Shaping a minibinder against a CheX-like domain

The binder covers a largely helical surface of a chemotaxis phosphatase CheX-like domain-containing protein from Micrococcales. Exposed leucine and methionine side chains lie there beside several acidic residues and a polar loop.

Target sequence: MIDTRDTLARSVLPIAQDLFAAMVDGEPGLLEPVDALGAPIPDPVHAWVDIVGPTSWRTLVVTARPTADRIARALLQLDDDETVGLDDVRDALGEVANVVGGNLKGMLDGGSSLTLPVVDTTGPAVARAADHAQALLWRGEPLVISLWTSKDGEQL

Starting binder, 64 residues: MKEKEKFALKLIKKLYDKMDPKQKELLEKAMKVGMSIRIIYRRMKKQLSRFDQKVLDIELKNNQ

Predicted structure:
């Protein structure tokens, strides 16, 4: 019997790669896994969604603000002369979290709901280390997608 | 579905027949990866003329 947690954790990378290939880059190969980042992400922006149900899940996306600006420009198709605003970053990075979280929700049995994305510079309150963290480079820029899961009554 | 998302979906459906094959392909890819209707609408609106963008802005405000 395949463990649901392992299945969802292994799905984070291909879900993210499909999203970036289709909607951010227009081609595959620009979002690649790495074993670890060499340094903490500076000036971080956090975007997350929760799956609320019998088992709760949190999907968190973290990257540096300049990287978030570049993702926003690509995903929202902003022109080169457009200034990237805070609402653009919220829309784009929030959508990354929303797509990953939503696809993970689709792999679960019914009875769960997906929260709207939250984007800020502080990140969510978490009681413990992530159950899974996927370190990535997008066009050489660091990005991490992390996953928490909890069972009935356990805080994320 | 929220009223705002229902209206955005209605506008997307009206625009579908006017889309060229590349625009239809991008819409289908966005739906397949699970992109939200709000962001799909925002991306589609970006590809319209400034006049059409203003018309859609007025229509969206009138339905809020």
């Amino acid at each position: 019997m395949i463990d649901t947690r392992d299945t969802l954790a292994r799905s984070v990378l291909p879900i993210a790669q499909d999203l970036f290939a289709a909607m951010v880059d227009g081609e595959p190969g620009l979002l690649e896994p790495v074993d670890a980042l060499g340094a903490p992400i500076p000036d971080p922006v956090h975007a997350w969604v929760d799956i609320v149900g019998p088992t709760s899940w949190r999907t968190l996306v973290v990257t540096a603000r300049p990287t978030a600006d570049r993702i926003a420009r690509a995903l929202l198709q902003l022109d080169d002369d457009e200034t990237v605003g805070l609402d653009d970053v919220r829309d784009a990075l929030g959508e990354v979290a929303n797509v990953v979280g939503g696809n993970l929700k689709g792999m679960l049995d019914g009875g769960s709901s997906l929260t709207l994305p939250v984007v800020d510079t502080t990140g969510p309150a978490v009681a413990r280390a992530a159950d899974h963290a996927q370190a990535l480079l997008w066009r050489g820029e660091p990005l991490v997608i992390s996953l928490w899961t909890s069972k009935d009554g356990e805080q994320l | 579905m929220k009223e705002k998302e229902k209206f955005a979906l209605k506008l997307i459906k009206k625009l579908y027949d006017k889309m060229d094959p590349k625009q239809k392909e991008l819409l289908e890819k966005a739906m397949k990866v699970g992109m939200s209707i709000r962001i799909i609408y925002r991306r589609m609106k970006k590809q319209l003329s400034r006049f059409d963008q203003k018309v859609l802005d007025i229509e969206l405000k009138n339905n809020q």

All structures and outcomes here come from computation, and none has been measured.

The binder's second helix sets Lys29, Ala30 and Val33 against target Ala22, Met23 and Leu19. In the following loop, Met35 and Ser36 meet target Glu95. The third helix presents Arg38, Ile39, Arg42, Arg43 and Lys46 to the target's acids and the region around Gln77. Each step mutates the parent, the best design so far, and is compared with it.

Arg42Leu/Arg43Tyr/Gln47Pro is predicted to bind far more loosely. In the parent's third helix, Arg42 forms salt bridges with target Asp88 and Asp91, and Arg43 hydrogen-bonds to the backbone of target Met23 and Leu75. The variant has no reliable placement. Lost arginine contacts or a helix-distorting proline could be responsible, and the starting design remains the parent.

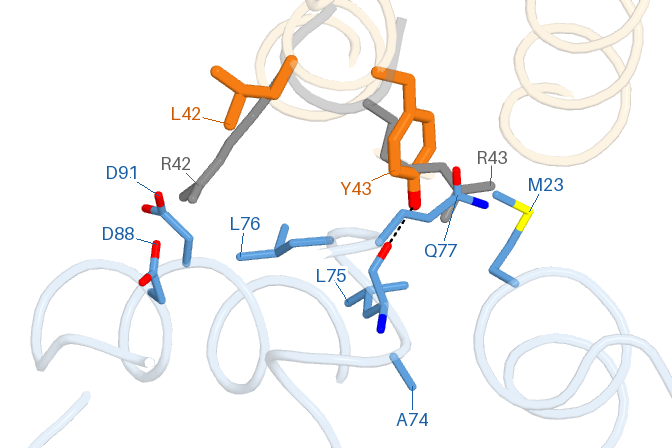
Arg43Tyr and Arg42Leu near target Met23, Leu75, Asp88 and Asp91, with old side chains gray, new ones orange and target residues blue. Throughout, dashed lines are the polar contacts of just the one model drawn; the text goes by what most predictions agree on, which may be fewer bonds.

Incorporating Val33Leu/Ser36Thr is expected to leave affinity about the same. Valine rests against target Leu19, while the longer leucine also reaches Asp18 and Met23. Thr36 preserves the serine's hydrogen bonds to target Glu95. The added contact brings no clear benefit in this pairing, and neither mutation is kept.

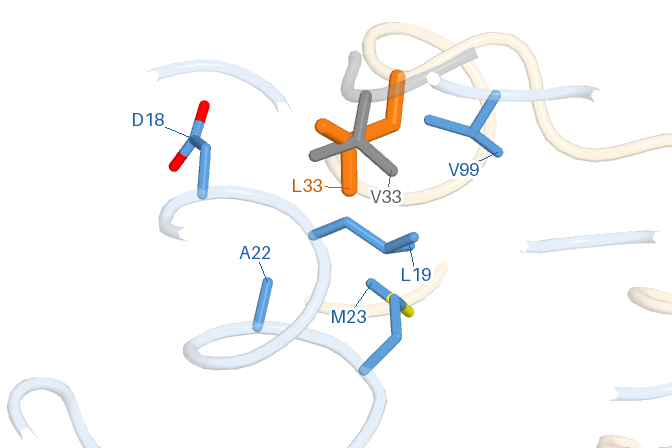
Val33Leu beside target Asp18, Leu19, Ala22 and Met23.

Should Leu26Met/Met35Arg/Lys46Asn be made, predicted recognition deteriorates sharply. Leu26 only grazes the target, but Met35 nestles against target Met23, Leu75 and Glu95, and Lys46 pairs with Glu82. No convincing complex emerges. A charge in the methionine's largely nonpolar site is one plausible cause.

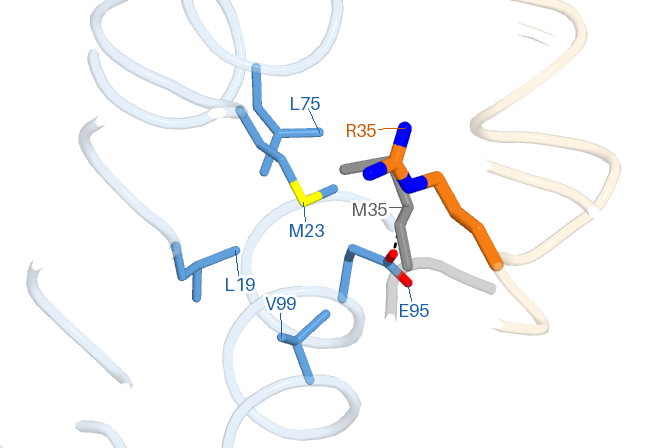
Met35Arg among target Leu19, Met23, Leu75, Glu95 and Val99.

What Val33Leu/Ile37Tyr does is boost predicted binding. Leu33 again spans target Asp18, Leu19 and Met23, while position 37 makes no lasting target contact before or after. Elsewhere, binder Lys46 gains a salt bridge to target Asp79, and Gln47 a hydrogen bond to Gln77. Since leucine brought no gain alongside Thr36, it cannot take sole credit, and the tyrosine may act indirectly. This variant becomes the parent.

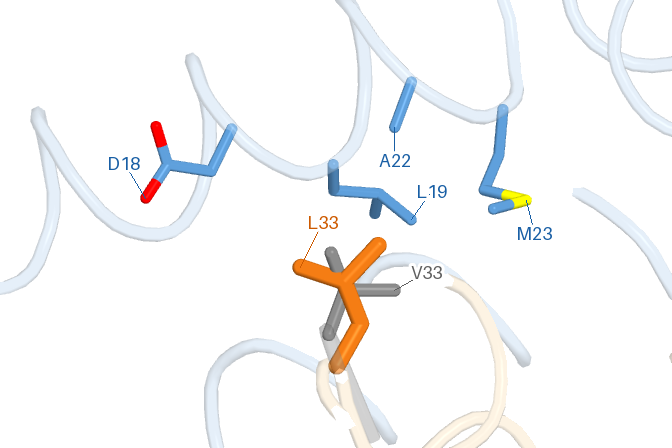
Val33Leu with target Asp18, Leu19, Ala22 and Met23.

Compared with this parent, Lys29Arg/Arg42Leu produces roughly equivalent modelled binding. Arg29 settles against target Ala22, which the lysine only brushes. Leu42 gives up the salt bridges to target Asp88 and Asp91 and its contact with Leu76. Those bridges therefore seem dispensable, unless Arg29 compensates. The parent is retained.

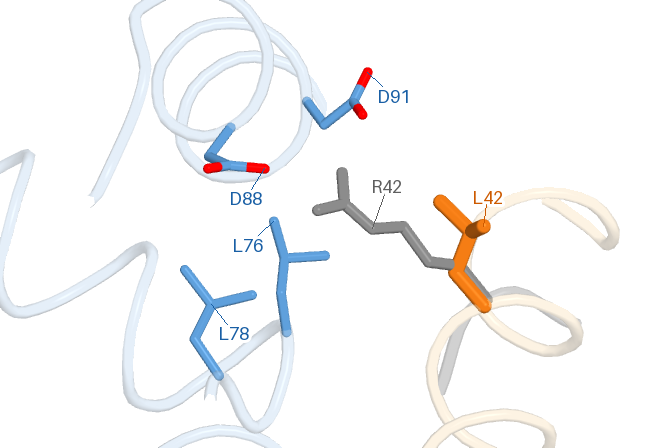
Arg42Leu near target Leu76, Leu78, Asp88 and Asp91.

With Leu33Ala/Arg42Phe, the binder is predicted to hold the target more loosely. Ala33 keeps the backbone hydrogen bond to target Asn103 but is too short to cover Asp18, Leu19 and Met23. Phe42 lies against target Leu76 and Leu78, without salt bridges. As the previous step tolerates losing those bridges, the uncovered patch is the likelier cost.

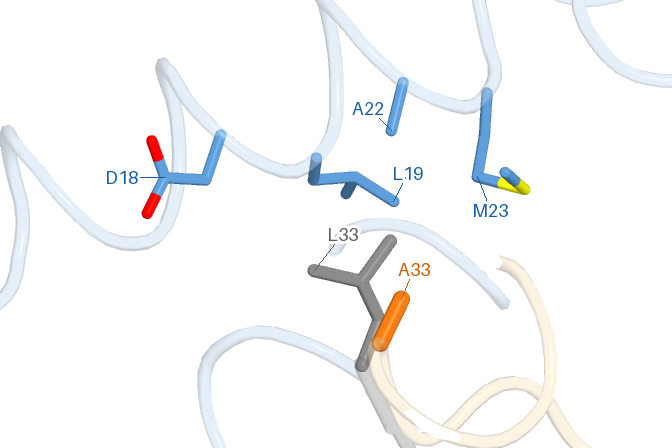
Leu33Ala opposite target Asp18, Leu19, Ala22 and Met23.

Incorporating Ala30Glu/Arg42Asn/Gln47Arg reduces expected affinity. Glu30 still touches target Met23, but places a charge against a nonpolar side chain. Asn42 loses the arginine's hold on the target, and Arg47 drops the hydrogen bond to target Gln77. Any of these may contribute.

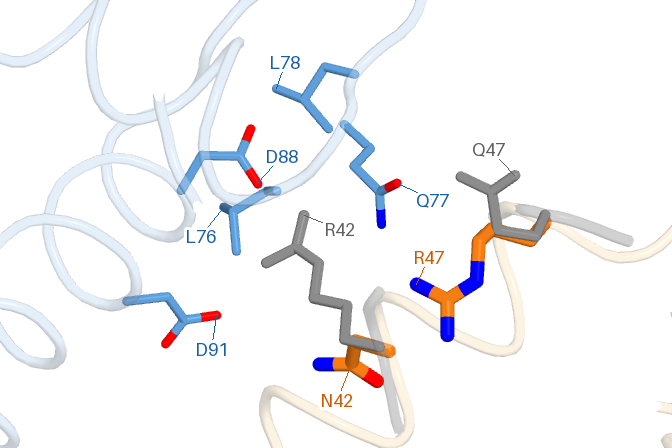
Arg42Asn and Gln47Arg near target Leu76, Gln77, Asp88 and Asp91.

Should Leu33His/Lys46Ala/Gln47Leu be introduced, modelled recognition worsens. The more polar His33 retains contact with target Asp18 but leaves Leu19 and Met23. Ala46 cannot form the lysine's salt bridges to target Asp79 and Glu82, and Leu47 leans on Gln77 without hydrogen bonding. Both ends of the interface lose contacts, so the cause is unresolved.

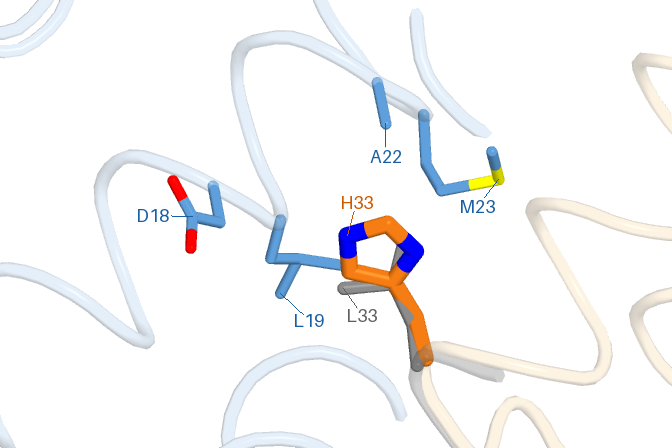
Leu33His beside target Asp18, Leu19, Ala22 and Met23.

The effect of Lys29Glu/Met35Ile/Arg38Lys is to reduce predicted binding. Glu29 meets target Ala22, Ile35 keeps the methionine's contacts with Met23 and Glu95 and adds Val99, and Lys38 preserves the salt bridge to Asp91. These contacts do not explain the decline. A branched loop residue or extra negative charge facing an acidic target might matter.

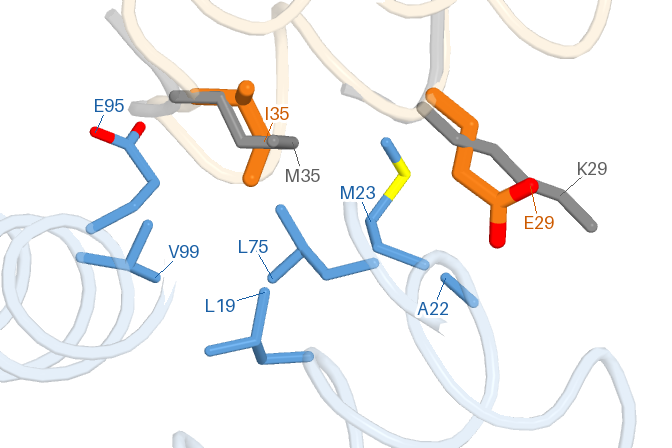
Met35Ile and Lys29Glu with target Ala22, Met23, Glu95 and Val99.

Relative to the parent, Met35Trp/Ile39Lys/Arg43Gln produces much looser computed binding. It enlarges the loop methionine, puts a charge where Ile39 lies against target Asp91 and Glu95, and shortens the arginine that reaches the backbone of target Met23 and Leu75. With no dependable model of the complex, these effects cannot be separated.

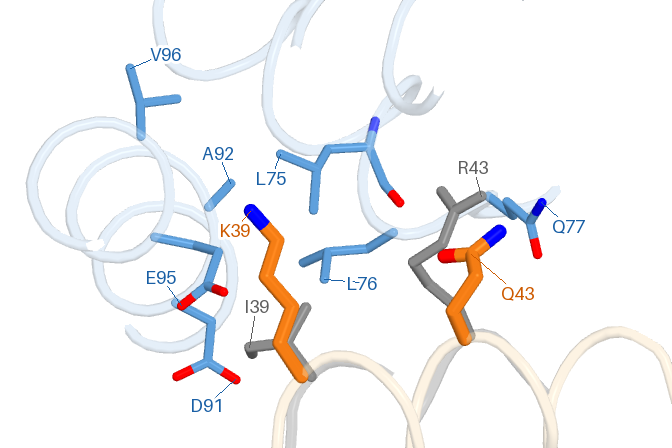
Arg43Gln and Ile39Lys, laid onto the earlier design's pose, near target Leu75, Leu76, Asp91 and Glu95.

The Gly34Ala/Gln47Glu binder is predicted to grip the target far more weakly. Loop residue Gly34 skims target Glu95, Asn98 and Val99, while Gln47 hydrogen-bonds to Gln77. The variant's position on the target is uncertain. Glycine may allow a close approach or a backbone turn that alanine hinders, and Glu47 may be repelled by the acidic surface.

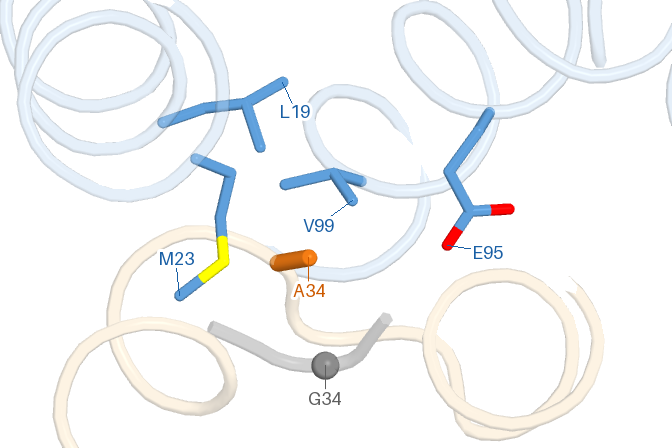
Gly34Ala, laid onto the earlier design's pose, near target Leu19, Met23, Glu95 and Val99.

Incorporating Phe51Arg/Gln53Arg/Leu60Gly raises predicted affinity. None of these third-helix positions steadily contacts the target in the parent. Arg53 now forms a salt bridge with target Asp79, while Arg51 and Gly60 stay clear. The binder's Gln47 and Arg50 also gain contacts with target Gln77. Added positive charge plausibly suits this acidic loop, although no mutation is tested alone. All three pass into the new parent.

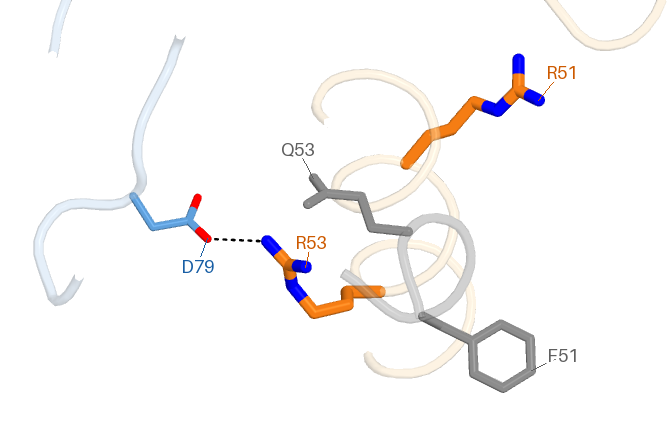
Gln53Arg and Phe51Arg with target Asp79, the old binder laid onto the new pose.

Should Glu5Asp/Leu27Val/Arg38Lys be made, recognition is expected to continue much as before. Positions 5 and 27, in the first and second helices, remain off the interface. Lys38 takes over the arginine's salt bridge to target Asp91, suggesting that either cation serves. The parent stands.

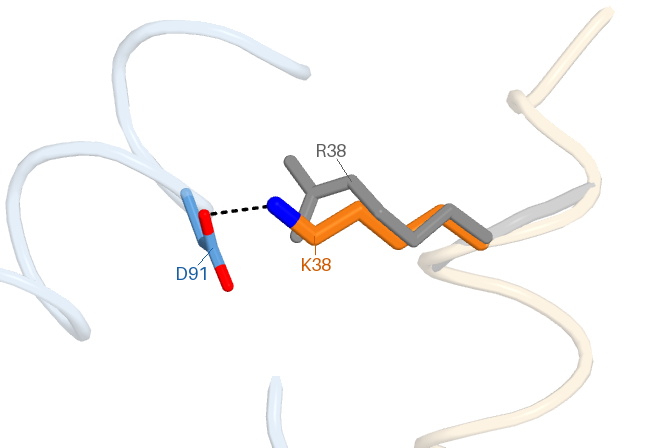
Arg38Lys with target Asp91.

What Met35Arg/Arg38Glu does is greatly reduce modelled binding. The parent's Met35 lies against target Met23 and Glu95, and Arg38 pairs with Asp91. As with the earlier Arg35 variant, no credible arrangement is found. Arginine may fit the methionine's site poorly, and Glu38 would set one acid against another.

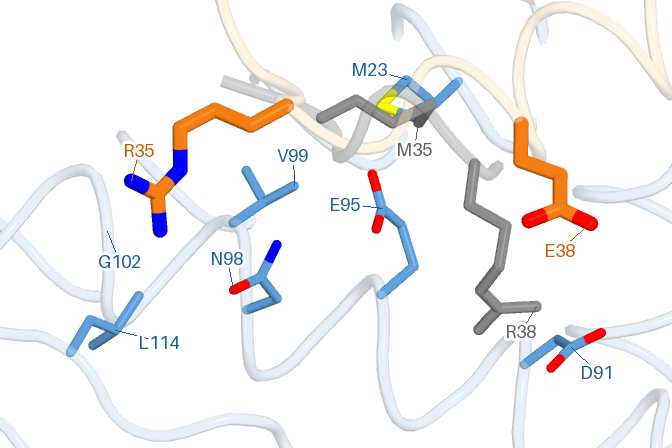
Met35Arg and Arg38Glu near target Met23, Asp91, Glu95 and Val99.

Against the parent, Ile39Tyr/Gln47Leu gives looser predicted binding. Tyr39 keeps contact with target Leu76 and Glu95, leaves Asp91, reaches Met23 and hydrogen-bonds to the Leu75 backbone. However, binder Arg43 loses its own bond to that backbone, and Leu47 abandons target Gln77. The larger ring may be displacing a useful neighbour.

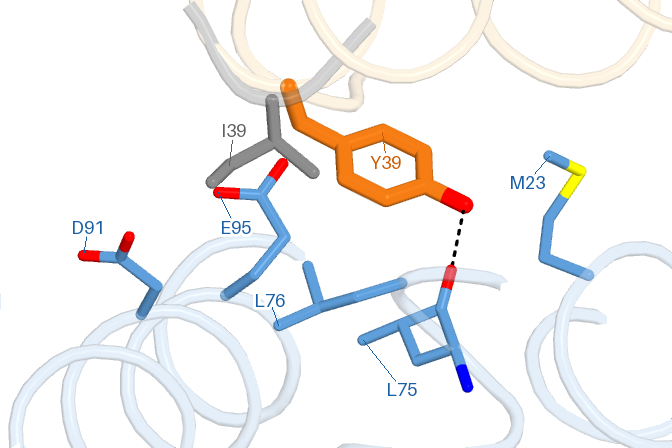
Ile39Tyr among target Met23, Leu75, Leu76, Asp91 and Glu95.

With Leu26Ile/Ser36Arg, the binder is computed to bind about as well as the parent. Ile26 moves into fuller contact with target Met23. Arg36 retains the backbone hydrogen bond to target Glu95, adds a salt bridge to it, and extends to Asp91, Asn98 and Pro117. The cost of ordering a long side chain may offset these gains, and neither mutation is carried forward.

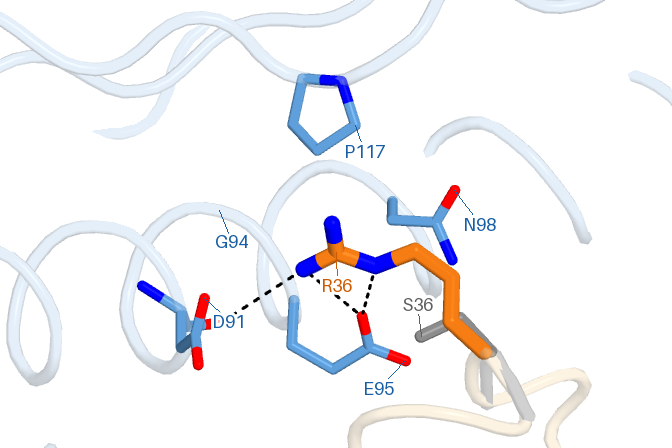
Ser36Arg beside target Asp91, Glu95, Asn98 and Pro117.

Incorporating Leu33Val/Gly34Trp/Arg50Ser is expected to cut affinity severely. Valine shortens the side chain covering target Leu19 and Met23, tryptophan adds bulk at the close-lying glycine, and serine removes the arginine that engages target Gln77, Leu78 and Asp79. The complex cannot be modelled with confidence. The starting design accommodates Val33, so suspicion falls mainly on the other two.

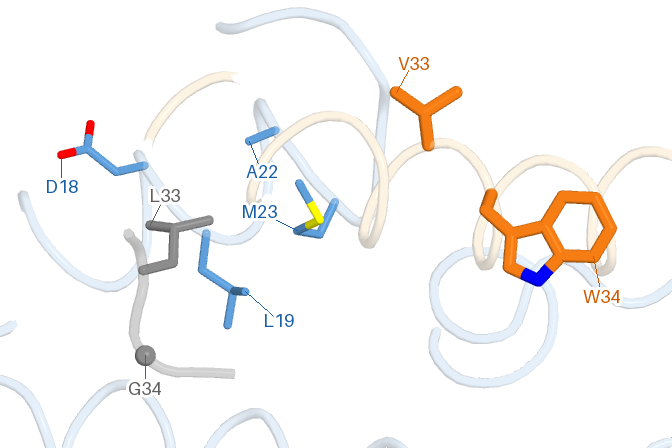
Leu33Val and Gly34Trp, laid onto the earlier design's pose, near target Asp18, Leu19, Ala22 and Met23.

Should Leu33Ala/Ser36Glu/Lys46His be introduced, predicted recognition falls steeply. Ala33 loses the leucine's nonpolar contacts and the backbone hydrogen bond to target Asn103. Glu36 keeps its backbone bond to target Glu95 but brings like charges together. His46 rests against target Leu78 in place of the lysine's contacts with Gln77 and Glu82. These penalties probably accumulate.

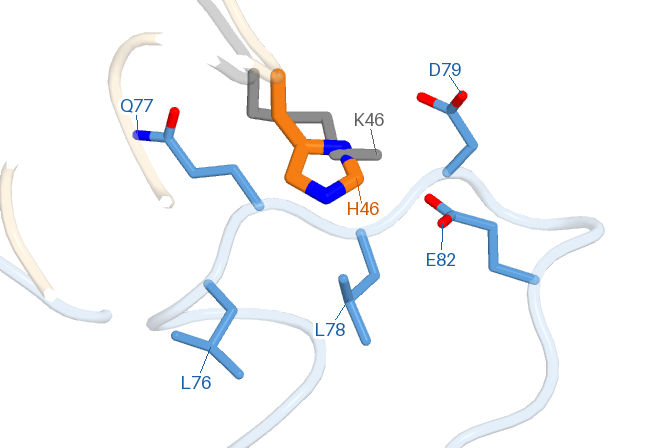
Lys46His near target Gln77, Leu78, Asp79 and Glu82.

The effect of Leu33Tyr/Arg43Gln/Lys46Ser is a large drop in modelled binding. Tyr33 adds contact with target Ala22 and bonds to the Leu19 backbone, but loses the bond to Asn103. Gln43 still reaches the backbone of target Leu75, though not Met23. Ser46 exchanges the salt bridge to target Glu82 for a hydrogen bond to the Leu76 backbone. The new bonds apparently cannot make up for the lost ones and the two missing positive charges.

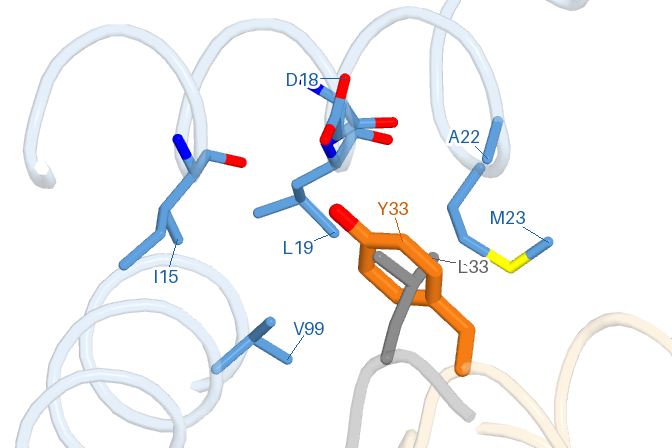
Leu33Tyr among target Asp18, Leu19, Ala22 and Met23.

The best design overall carries Val33Leu/Ile37Tyr/Phe51Arg/Gln53Arg/Leu60Gly. It is predicted to bind more tightly than the starting binder, with a confidently modelled interface.

Final binder: MKEKEKFALKLIKKLYDKMDPKQKELLEKAMKLGMSYRIIYRRMKKQLSRRDRKVLDIEGKNNQ

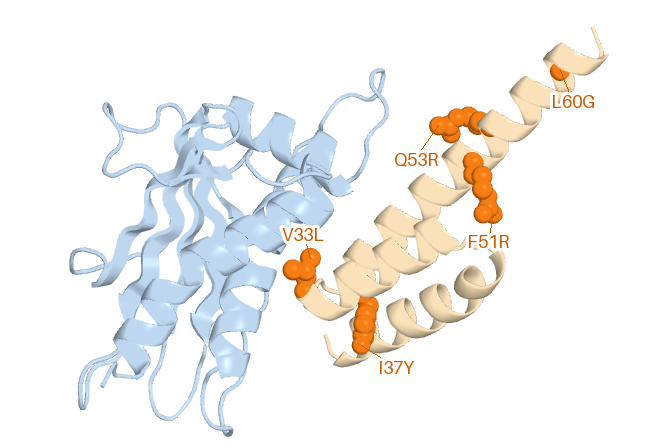
The final complex, with the target pale blue, the binder pale orange and side chains that differ from the start as orange spheres.

For this target, the predictions favor nonpolar cover over Leu19 and Met23, supplied by the binder's Ala30, Leu33 and Met35, with Ile39 against target Leu76, Asp91 and Glu95. They favor glycine at binder position 34 and backbone hydrogen bonds from positions 33 and 36 to target Asn103 and Glu95. Serine, threonine and arginine all appear acceptable at 36.

Along the third helix, they favor positive side chains: arginine or lysine at 38 for target Asp91, Lys46 for Glu82, and Arg50 and Arg53 for Asp79. Arg43 bonds to the target backbone and Gln47 to target Gln77, while the salt bridges of Arg42 seem less essential.

The predictions disfavor new acids facing this surface, alanine, histidine or tyrosine at 33, any enlargement of Gly34, and charged or bulky replacements at 35 and 39. Each of these warnings rests on combined mutations, so it applies less certainly to any one residue. Extra contacts alone do not ensure tighter predicted binding, particularly when existing ones are lost.